Editing an antibody Fv against a Treponema toxin

The target was the toxin component of a Treponema toxin-antitoxin system, or possibly one domain of it: MMVVHGKFEWDSNKNEINIKKHGLSFDAILEVFNDPYFIEKIDIEHSTLKEERLIGIGSLNGFVIITIVYTERDRTRLISSRLATKKEEAFYYEQRKNFNC

The starting Fv, with each chain numbered sequentially, was: VH: QVQLVQSEAEVKKPGSSVKVSCKASGGDFIKHPFSWVRQAPGQGLEWMGGINPRFGVANYAQKFQGRVTITADKSTSTAYMELSSLRSEDTAVYYCARFDVDEDGKLKLALDYWGQGTLVTVSS VL: DIQMTQSPSSLSASVGDRVTITCRASQSISHLLNWYQQKPGKAPKLLIYAASTLQSGVPSRFSGSGSGTDFTLTISSLQPEDFATYYCQQVSSVPETFGQGTKVEIK

Predicted structure:
Amino acid sequence: MMVVHGKFEWDSNKNEINIKKHGLSFDAILEVFNDPYFIEKIDIEHSTLKEERLIGIGSLNGFVIITIVYTERDRTRLISSRLATKKEEAFYYEQRKNFNC
Amino acid sequence: QVQLVQSEAEVKKPGSSVKVSCKASGGDFIKHPFSWVRQAPGQGLEWMGGINPRFGVANYAQKFQGRVTITADKSTSTAYMELSSLRSEDTAVYYCARFDVDEDGKLKLALDYWGQGTLVTVSS
Amino acid sequence: DIQMTQSPSSLSASVGDRVTITCRASQSISHLLNWYQQKPGKAPKLLIYAASTLQSGVPSRFSGSGSGTDFTLTISSLQPEDFATYYCQQVSSVPETFGQGTKVEIK
């Protein structure tokens, strides 16, 4: 059950799991990709030869840092999303500080 | 348990500035953003901006950009909002509120504790 | 900015009545919608967050529903302490915005 939302897509079952686990629907976090300080890196641990998974870290509403796991296809496919850990949050603000200097 | 105590009411002239304080107790000050919300007499609630005290990062509603400065002092667990170039339309009760980001690892995003409010009266 | 439109702006009701207040967002905010109660001279009090999750200590007669753009706060059996003004709030994007408020008055 694939949901398409503009340049994004996701499995509806994964979205339901994400809501139960993290209280966060995928359609709620699309604005995180518009964060000018959005950080993207390769998820080395969960990438395969057939599918590169990416980890994004960005701000939802100016104060809440969100971590997103996704893959790029014709659309950006969302896999999971949660509140950033304290380490991830600190990393985000450190990069943002360097970006503005 | 968590308590937000704001500074006392103030009467100000047009063109001056006001700085409202919000002292937090009973919680971990740096773990939560704090928001400032005002309410003009007989009117609704208006978000002005907020701050993440851990990182000192503030964000402002565009309407107030350039006139408002929001800061936090970690050593005293106190957030501040300063509004400059006051006009009669700035007469309002100014609230600070704690922004709760999560509950039990799930996203919450809500203002769960509010200060008592500070009336700022701007009279010409 | 996301505009939040509440309706009605006021209503009169009796103790025991079922009360429904609606809130409409100018664009989708997913489930990122809160409800607050405010009594005269007091700060607002959080009732519901994430559209439908009841804040700890809030009576179960309060419930919330909706997602996307259309949201509803319901009081299943109005009590004397429920006469107040109710506000919705979106927290999807900055600036966070509130509805204009709904005043619930005793009939």

All structures and binding outcomes described here were predicted by computer, and none was measured.

The first variant combined heavy-chain F55V with light-chain S93T. The phenylalanine, in CDR-H2, had rested against target E89, A90 and Y93, while the CDR-L3 serine only grazed target N61. Predicted affinity increased, and this variant became the parent sequence. The valine kept only the Y93 contact, the threonine remained peripheral, and heavy-chain V101 lost contact with target L83. An aromatic ring seemed unnecessary here, but the contacts did not explain the gain.

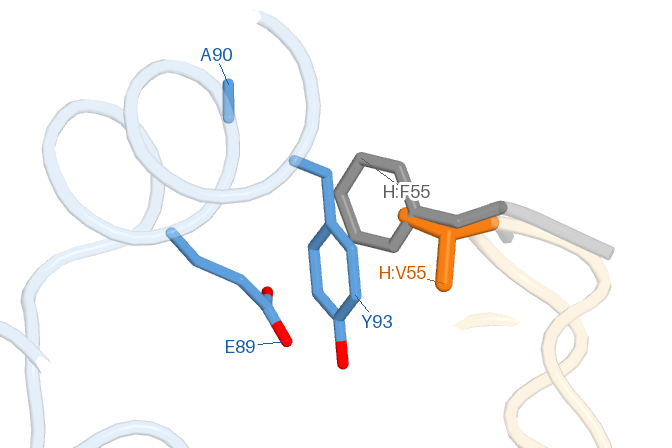
Heavy-chain F55V beside target E89, A90 and Y93, with the old side chain gray, the new one orange and target residues blue. Each close-up shows one of several predicted models, with close polar atoms joined by dashes; the text counts only contacts that most of the models share.

Heavy-chain K106R changed a CDR-H3 lysine that hydrogen-bonded to the backbone of target K20 and lay against H22. The result was a poorer predicted binder, so lysine stayed. Arginine preserved both contacts, added a bond to the backbone of target I19 and touched G23. Its broader charged group may have fitted less comfortably despite the extra contacts.

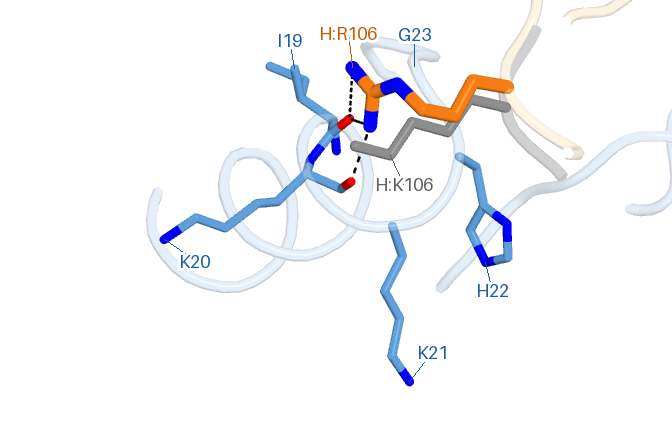
Heavy-chain K106R with target residues I19 through G23.

Heavy-chain G50R and L107I came together. The CDR-H2 glycine scarcely reached target F63; the CDR-H3 leucine contacted target L24 and L83 and shared a backbone hydrogen bond with H22. Predicted affinity decreased sharply, and neither edit was kept. Isoleucine retained leucine's contacts. Arginine bonded to the backbone of target N61 and met F63, which lost its contact with heavy-chain framework residue W47. Crowding by arginine was plausible, though the edits were not separated.

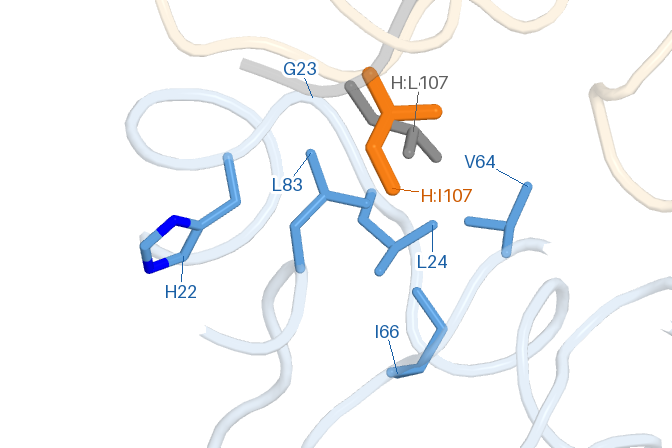
Heavy-chain L107I among target H22, L24, V64, I66 and L83.

Another variant paired heavy-chain V57L, at a CDR-H2 contact with target Y93, with light-chain S30F. That CDR-L1 serine hydrogen-bonded to target D27 and sat against D27 and A28. Predicted affinity decreased, leaving the parent sequence unchanged. Both new residues kept the same neighbors, but phenylalanine lacked the hydrogen bond, and a nonpolar ring may have suited the acidic D27 poorly.

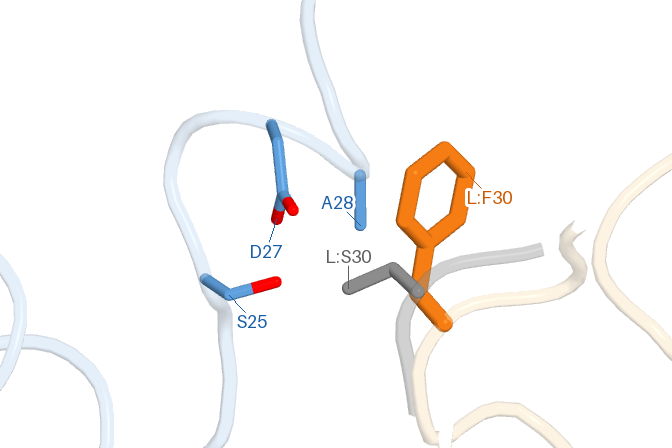
Light-chain S30F near target S25, D27 and A28.

Heavy-chain L107D and light-chain V94I replaced the leucine beside target L24 and L83 and a CDR-L3 valine touching target N61. This was a much poorer predicted binder and was discarded. Its placement on the target was too uncertain to read contacts from, although burying a charge between leucines would likely be costly.

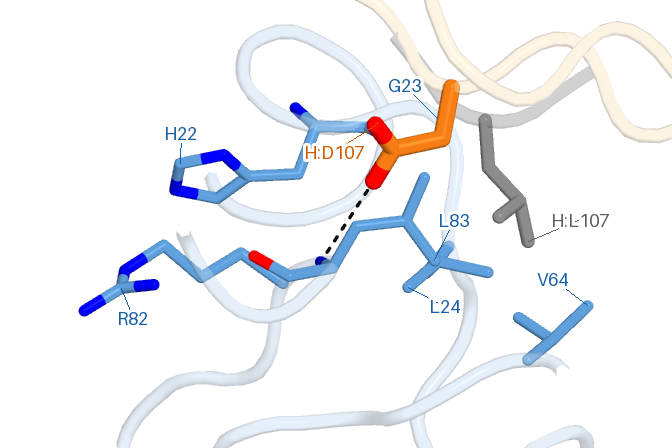
Heavy-chain L107D with target H22, L24, V64 and L83.

Heavy-chain L107V alone shortened the same leucine next to target L24 and L83. Predicted affinity increased, and the edit entered the parent sequence. Valine held both contacts and the backbone bond to target H22, while light-chain V94 gained a contact with target F63. The smaller hydrophobic side chain perhaps let the surfaces settle together more easily.

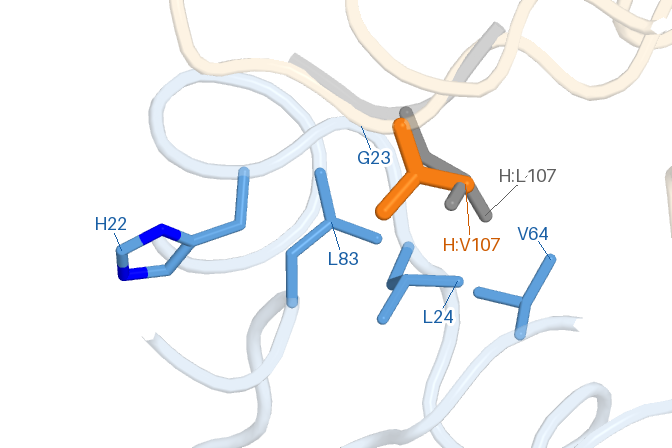
Heavy-chain L107V beside target H22, L24, V64 and L83.

Light-chain S30R and L32Y enlarged two CDR-L1 residues, the serine bonded to target D27 and a leucine resting on target A28. A large decrease in predicted affinity followed, and both were dropped. No reliable bound arrangement emerged, so crowding of this loop was only a guess.

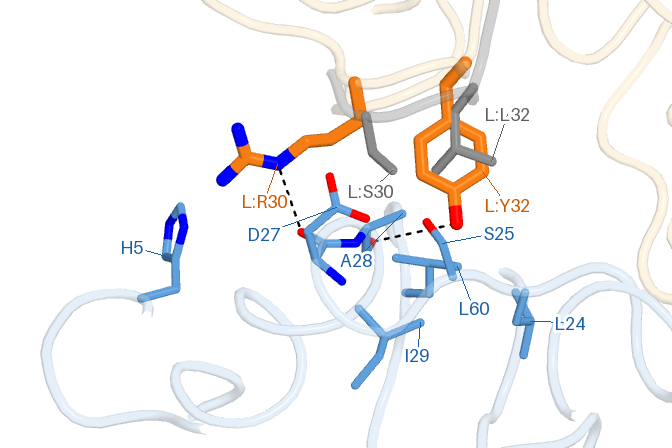
Light-chain S30R and L32Y with target S25, D27, A28 and L60.

Light-chain S30K and V94Q altered that serine, still bonded to target D27, and the valine now touching target N61 and F63. The pair made a poorer predicted binder and was set aside. Lysine formed neither a hydrogen bond nor a salt bridge with D27; glutamine bonded to the N61 backbone but left F63. Heavy-chain W47 also lost F63, and light-chain H31 lost target G23 and L24. These losses may have outweighed the new bond and a new contact between heavy-chain F99 and target N61.

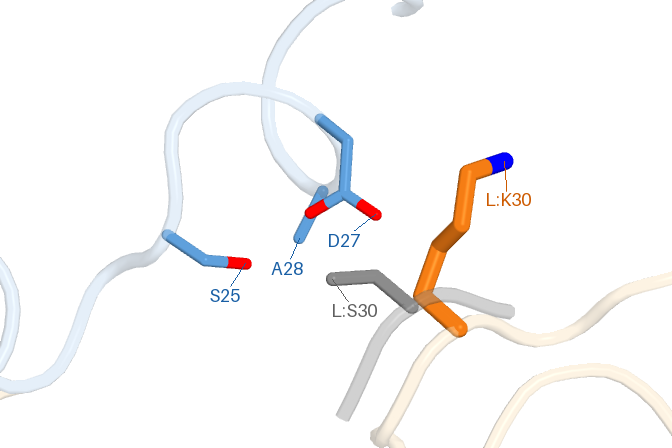
Light-chain S30K near target S25, D27 and A28.

Light-chain V91H and V94H put histidines into CDR-L3. The first valine had bonded through its backbone to target N61, and the second lay against N61 and F63. Predicted affinity decreased, so both valines remained. The backbone bond survived, but light-chain H94 missed F63, and heavy-chain F99 replaced heavy-chain V101 against target V64. The polar rings possibly disturbed this hydrophobic packing.

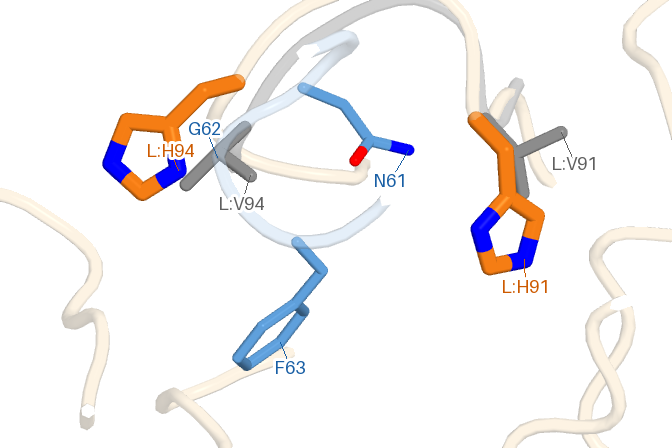
Light-chain V91H and V94H with target N61, G62 and F63.

Heavy-chain V107Y placed an aromatic ring where valine met target L24 and L83. It produced a far poorer predicted binder, and valine was retained. Tyrosine kept the existing contacts and also reached target L60 and V64, while heavy-chain R54 lost its packing against target K86. Together with valine's advantage over leucine, this suggested a site with little spare room.

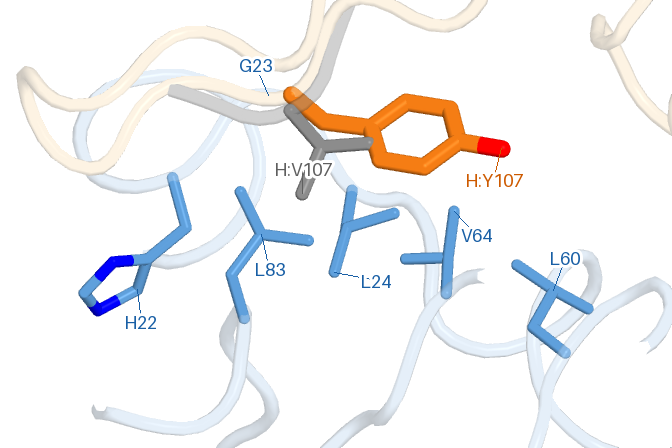
Heavy-chain V107Y among target H22, L24, L60, V64 and L83.

Heavy-chain N52Y and K106Y replaced a CDR-H2 asparagine hydrogen-bonded to target E89 and the lysine lying along target K20 to H22. Predicted affinity decreased greatly, and the parent sequence stood. The Fv shifted on the target: heavy-chain Y52 met target F63, and heavy-chain Y106 touched target L83 and bonded to the A84 backbone. New CDR-H2 contacts with target R96 apparently failed to compensate for the lost hydrogen bonds and packing.

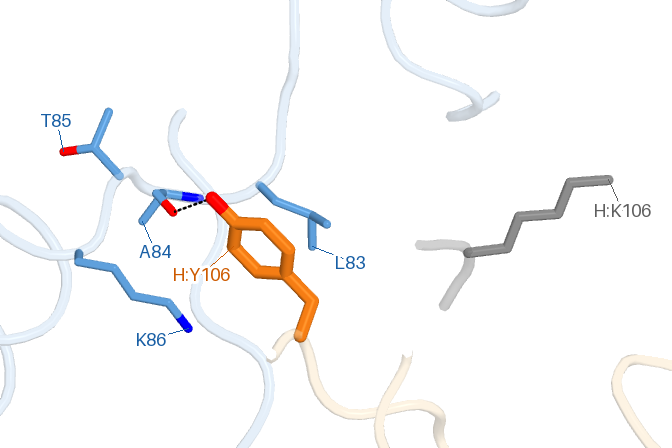
Heavy-chain K106Y near target L83 through K86, with the old binder overlaid on the new pose.

Heavy-chain D102L and light-chain L32I changed residues that contacted target L83 and A28, respectively. The variant was a much poorer predicted binder and went no further. Both replacements kept those partners, although heavy-chain K106 lost target K21 and light-chain V94 lost target F63. These modest changes did not account for so large a drop.

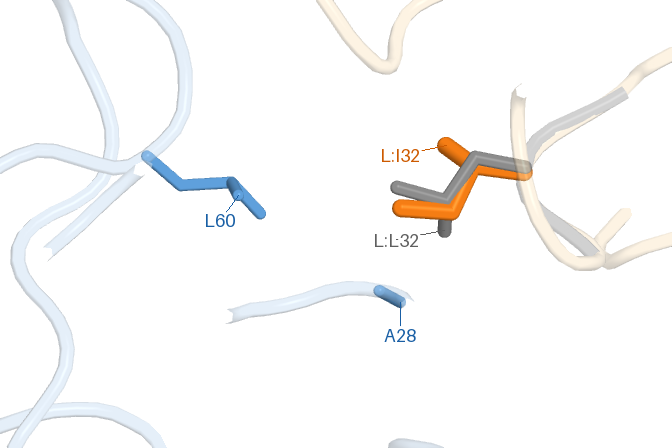
Light-chain L32I beside target A28 and L60.

Heavy-chain K106E and V107L reversed the charge of the lysine bonded to target K20 and restored leucine beside target L24 and L83. Predicted affinity decreased steeply, and neither was adopted. Glutamate found no stable partner, leucine kept its packing without the backbone bond to target H22, and light-chain H31 lost target G23 and L24. Leucine had already fared worse than valine; glutamate, unable to donate a hydrogen bond to a backbone carbonyl, probably added to the cost.

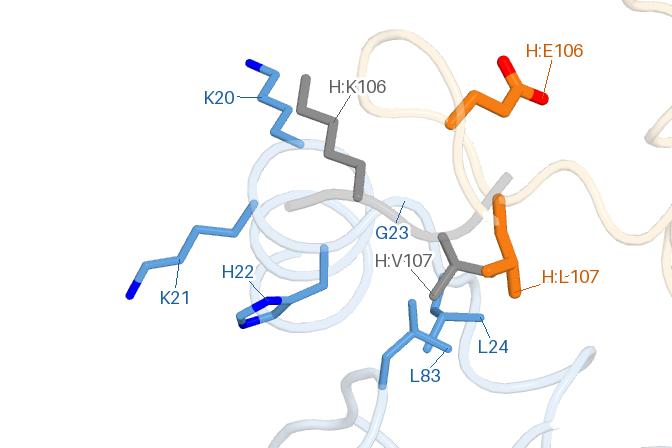
Heavy-chain K106E and V107L with target K20 through L24 and L83.

Light-chain S30H changed only the serine next to target D27 and A28. This gave a poorer predicted binder, so serine stayed. Histidine bonded to both the side chain and backbone of D27, but neighboring light-chain H31 lost its contacts with target G23, L24 and S25. A larger residue here seemed hard to accommodate even when it could hydrogen-bond.

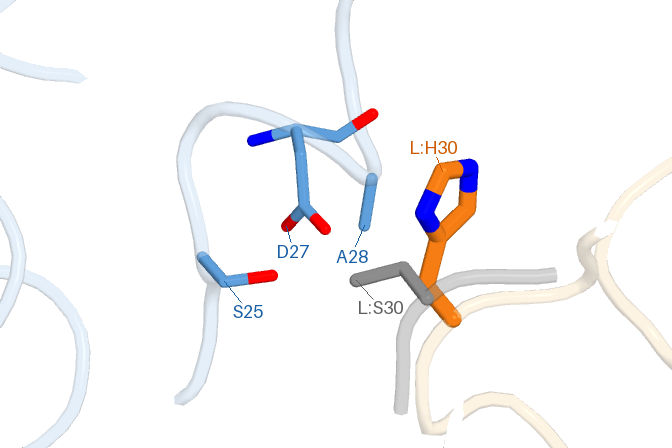
Light-chain S30H near target S25, D27 and A28.

Heavy-chain V101K and light-chain S30T edited a CDR-H3 valine touching target V64 and the serine bonded to target D27. Predicted affinity decreased substantially, and the pair was rejected. Lysine kept V64 and formed a salt bridge with target E89. Threonine lost the D27 bond, while light-chain H31 traded target G23 and L24 for a bond to S25. Either a charge beside a hydrophobic patch or the rearranged CDR-L1 contacts could have been responsible.

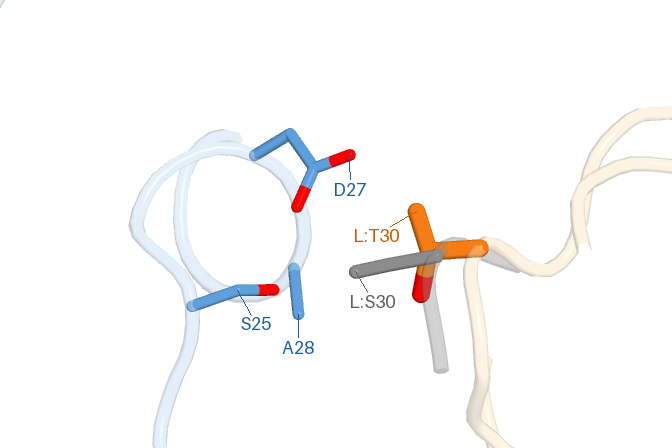
Light-chain S30T near target S25, D27 and A28.

Light-chain V94S and E96M replaced the valine against target N61 and F63 and a CDR-L3 glutamate that only brushed F63. The variant was a better predicted binder and became the parent sequence. Serine hardly reached N61, while methionine settled against F63. A flexible, nonpolar side chain probably suited that ring better than a carboxylate, though neither edit was tested alone.

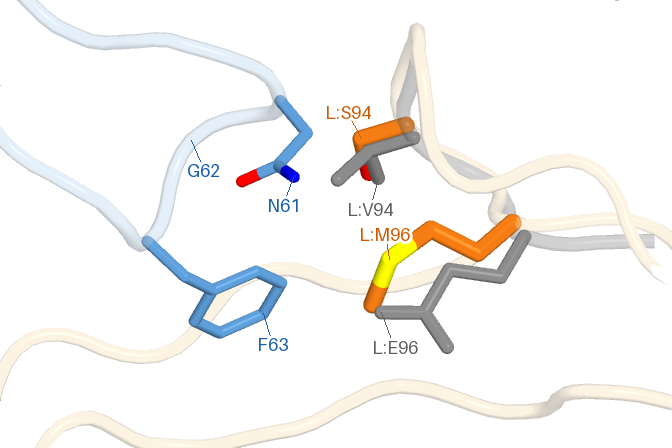
Light-chain V94S and E96M with target N61, G62 and F63.

Heavy-chain G105V and light-chain S92Y enlarged two marginal residues, a CDR-H3 glycine near target K21 and a CDR-L3 serine near target L60 and N61. Predicted affinity was essentially unchanged, and the parent sequence was kept. Valine remained marginal, while tyrosine reached target A28 and E31. The added contacts appeared to bring little net benefit.

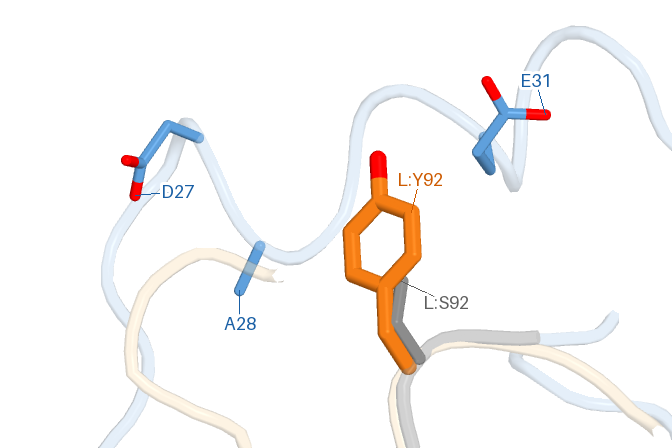
Light-chain S92Y beside target D27, A28 and E31.

The best design, a far better predicted binder than the start, carried heavy-chain F55V and L107V and light-chain S93T, V94S and E96M: VH: QVQLVQSEAEVKKPGSSVKVSCKASGGDFIKHPFSWVRQAPGQGLEWMGGINPRVGVANYAQKFQGRVTITADKSTSTAYMELSSLRSEDTAVYYCARFDVDEDGKVKLALDYWGQGTLVTVSS VL: DIQMTQSPSSLSASVGDRVTITCRASQSISHLLNWYQQKPGKAPKLLIYAASTLQSGVPSRFSGSGSGTDFTLTISSLQPEDFATYYCQQVSTSPMTFGQGTKVEIK

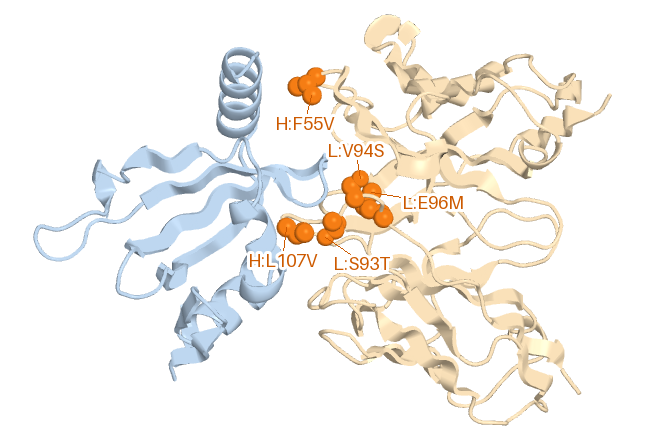
The final complex, with the target pale blue, the binder pale orange and side chains that differ from the start as orange spheres.

The predictions favored compact hydrophobic packing supported by particular hydrogen bonds. The clearest preference was for valine at heavy-chain 107, against target L24 and L83 with its backbone bonded to H22. Lysine was preferred at heavy-chain 106, reaching the target K20 backbone, and a small serine at light-chain 30, bonding to target D27 and leaving room for light-chain H31. Target F63 appeared to favor uncharged neighbors, supplied by heavy-chain P33, W47 and N59 and light-chain M96, while valines at heavy-chain 55 and 57 sufficed against target Y93; the evidence at both sites came from paired edits. The predictions argued against bulk, and probably charge, at heavy-chain 107, against enlarging light-chain S30 or replacing heavy-chain K106, and against gaining contacts at the expense of those made by neighboring residues.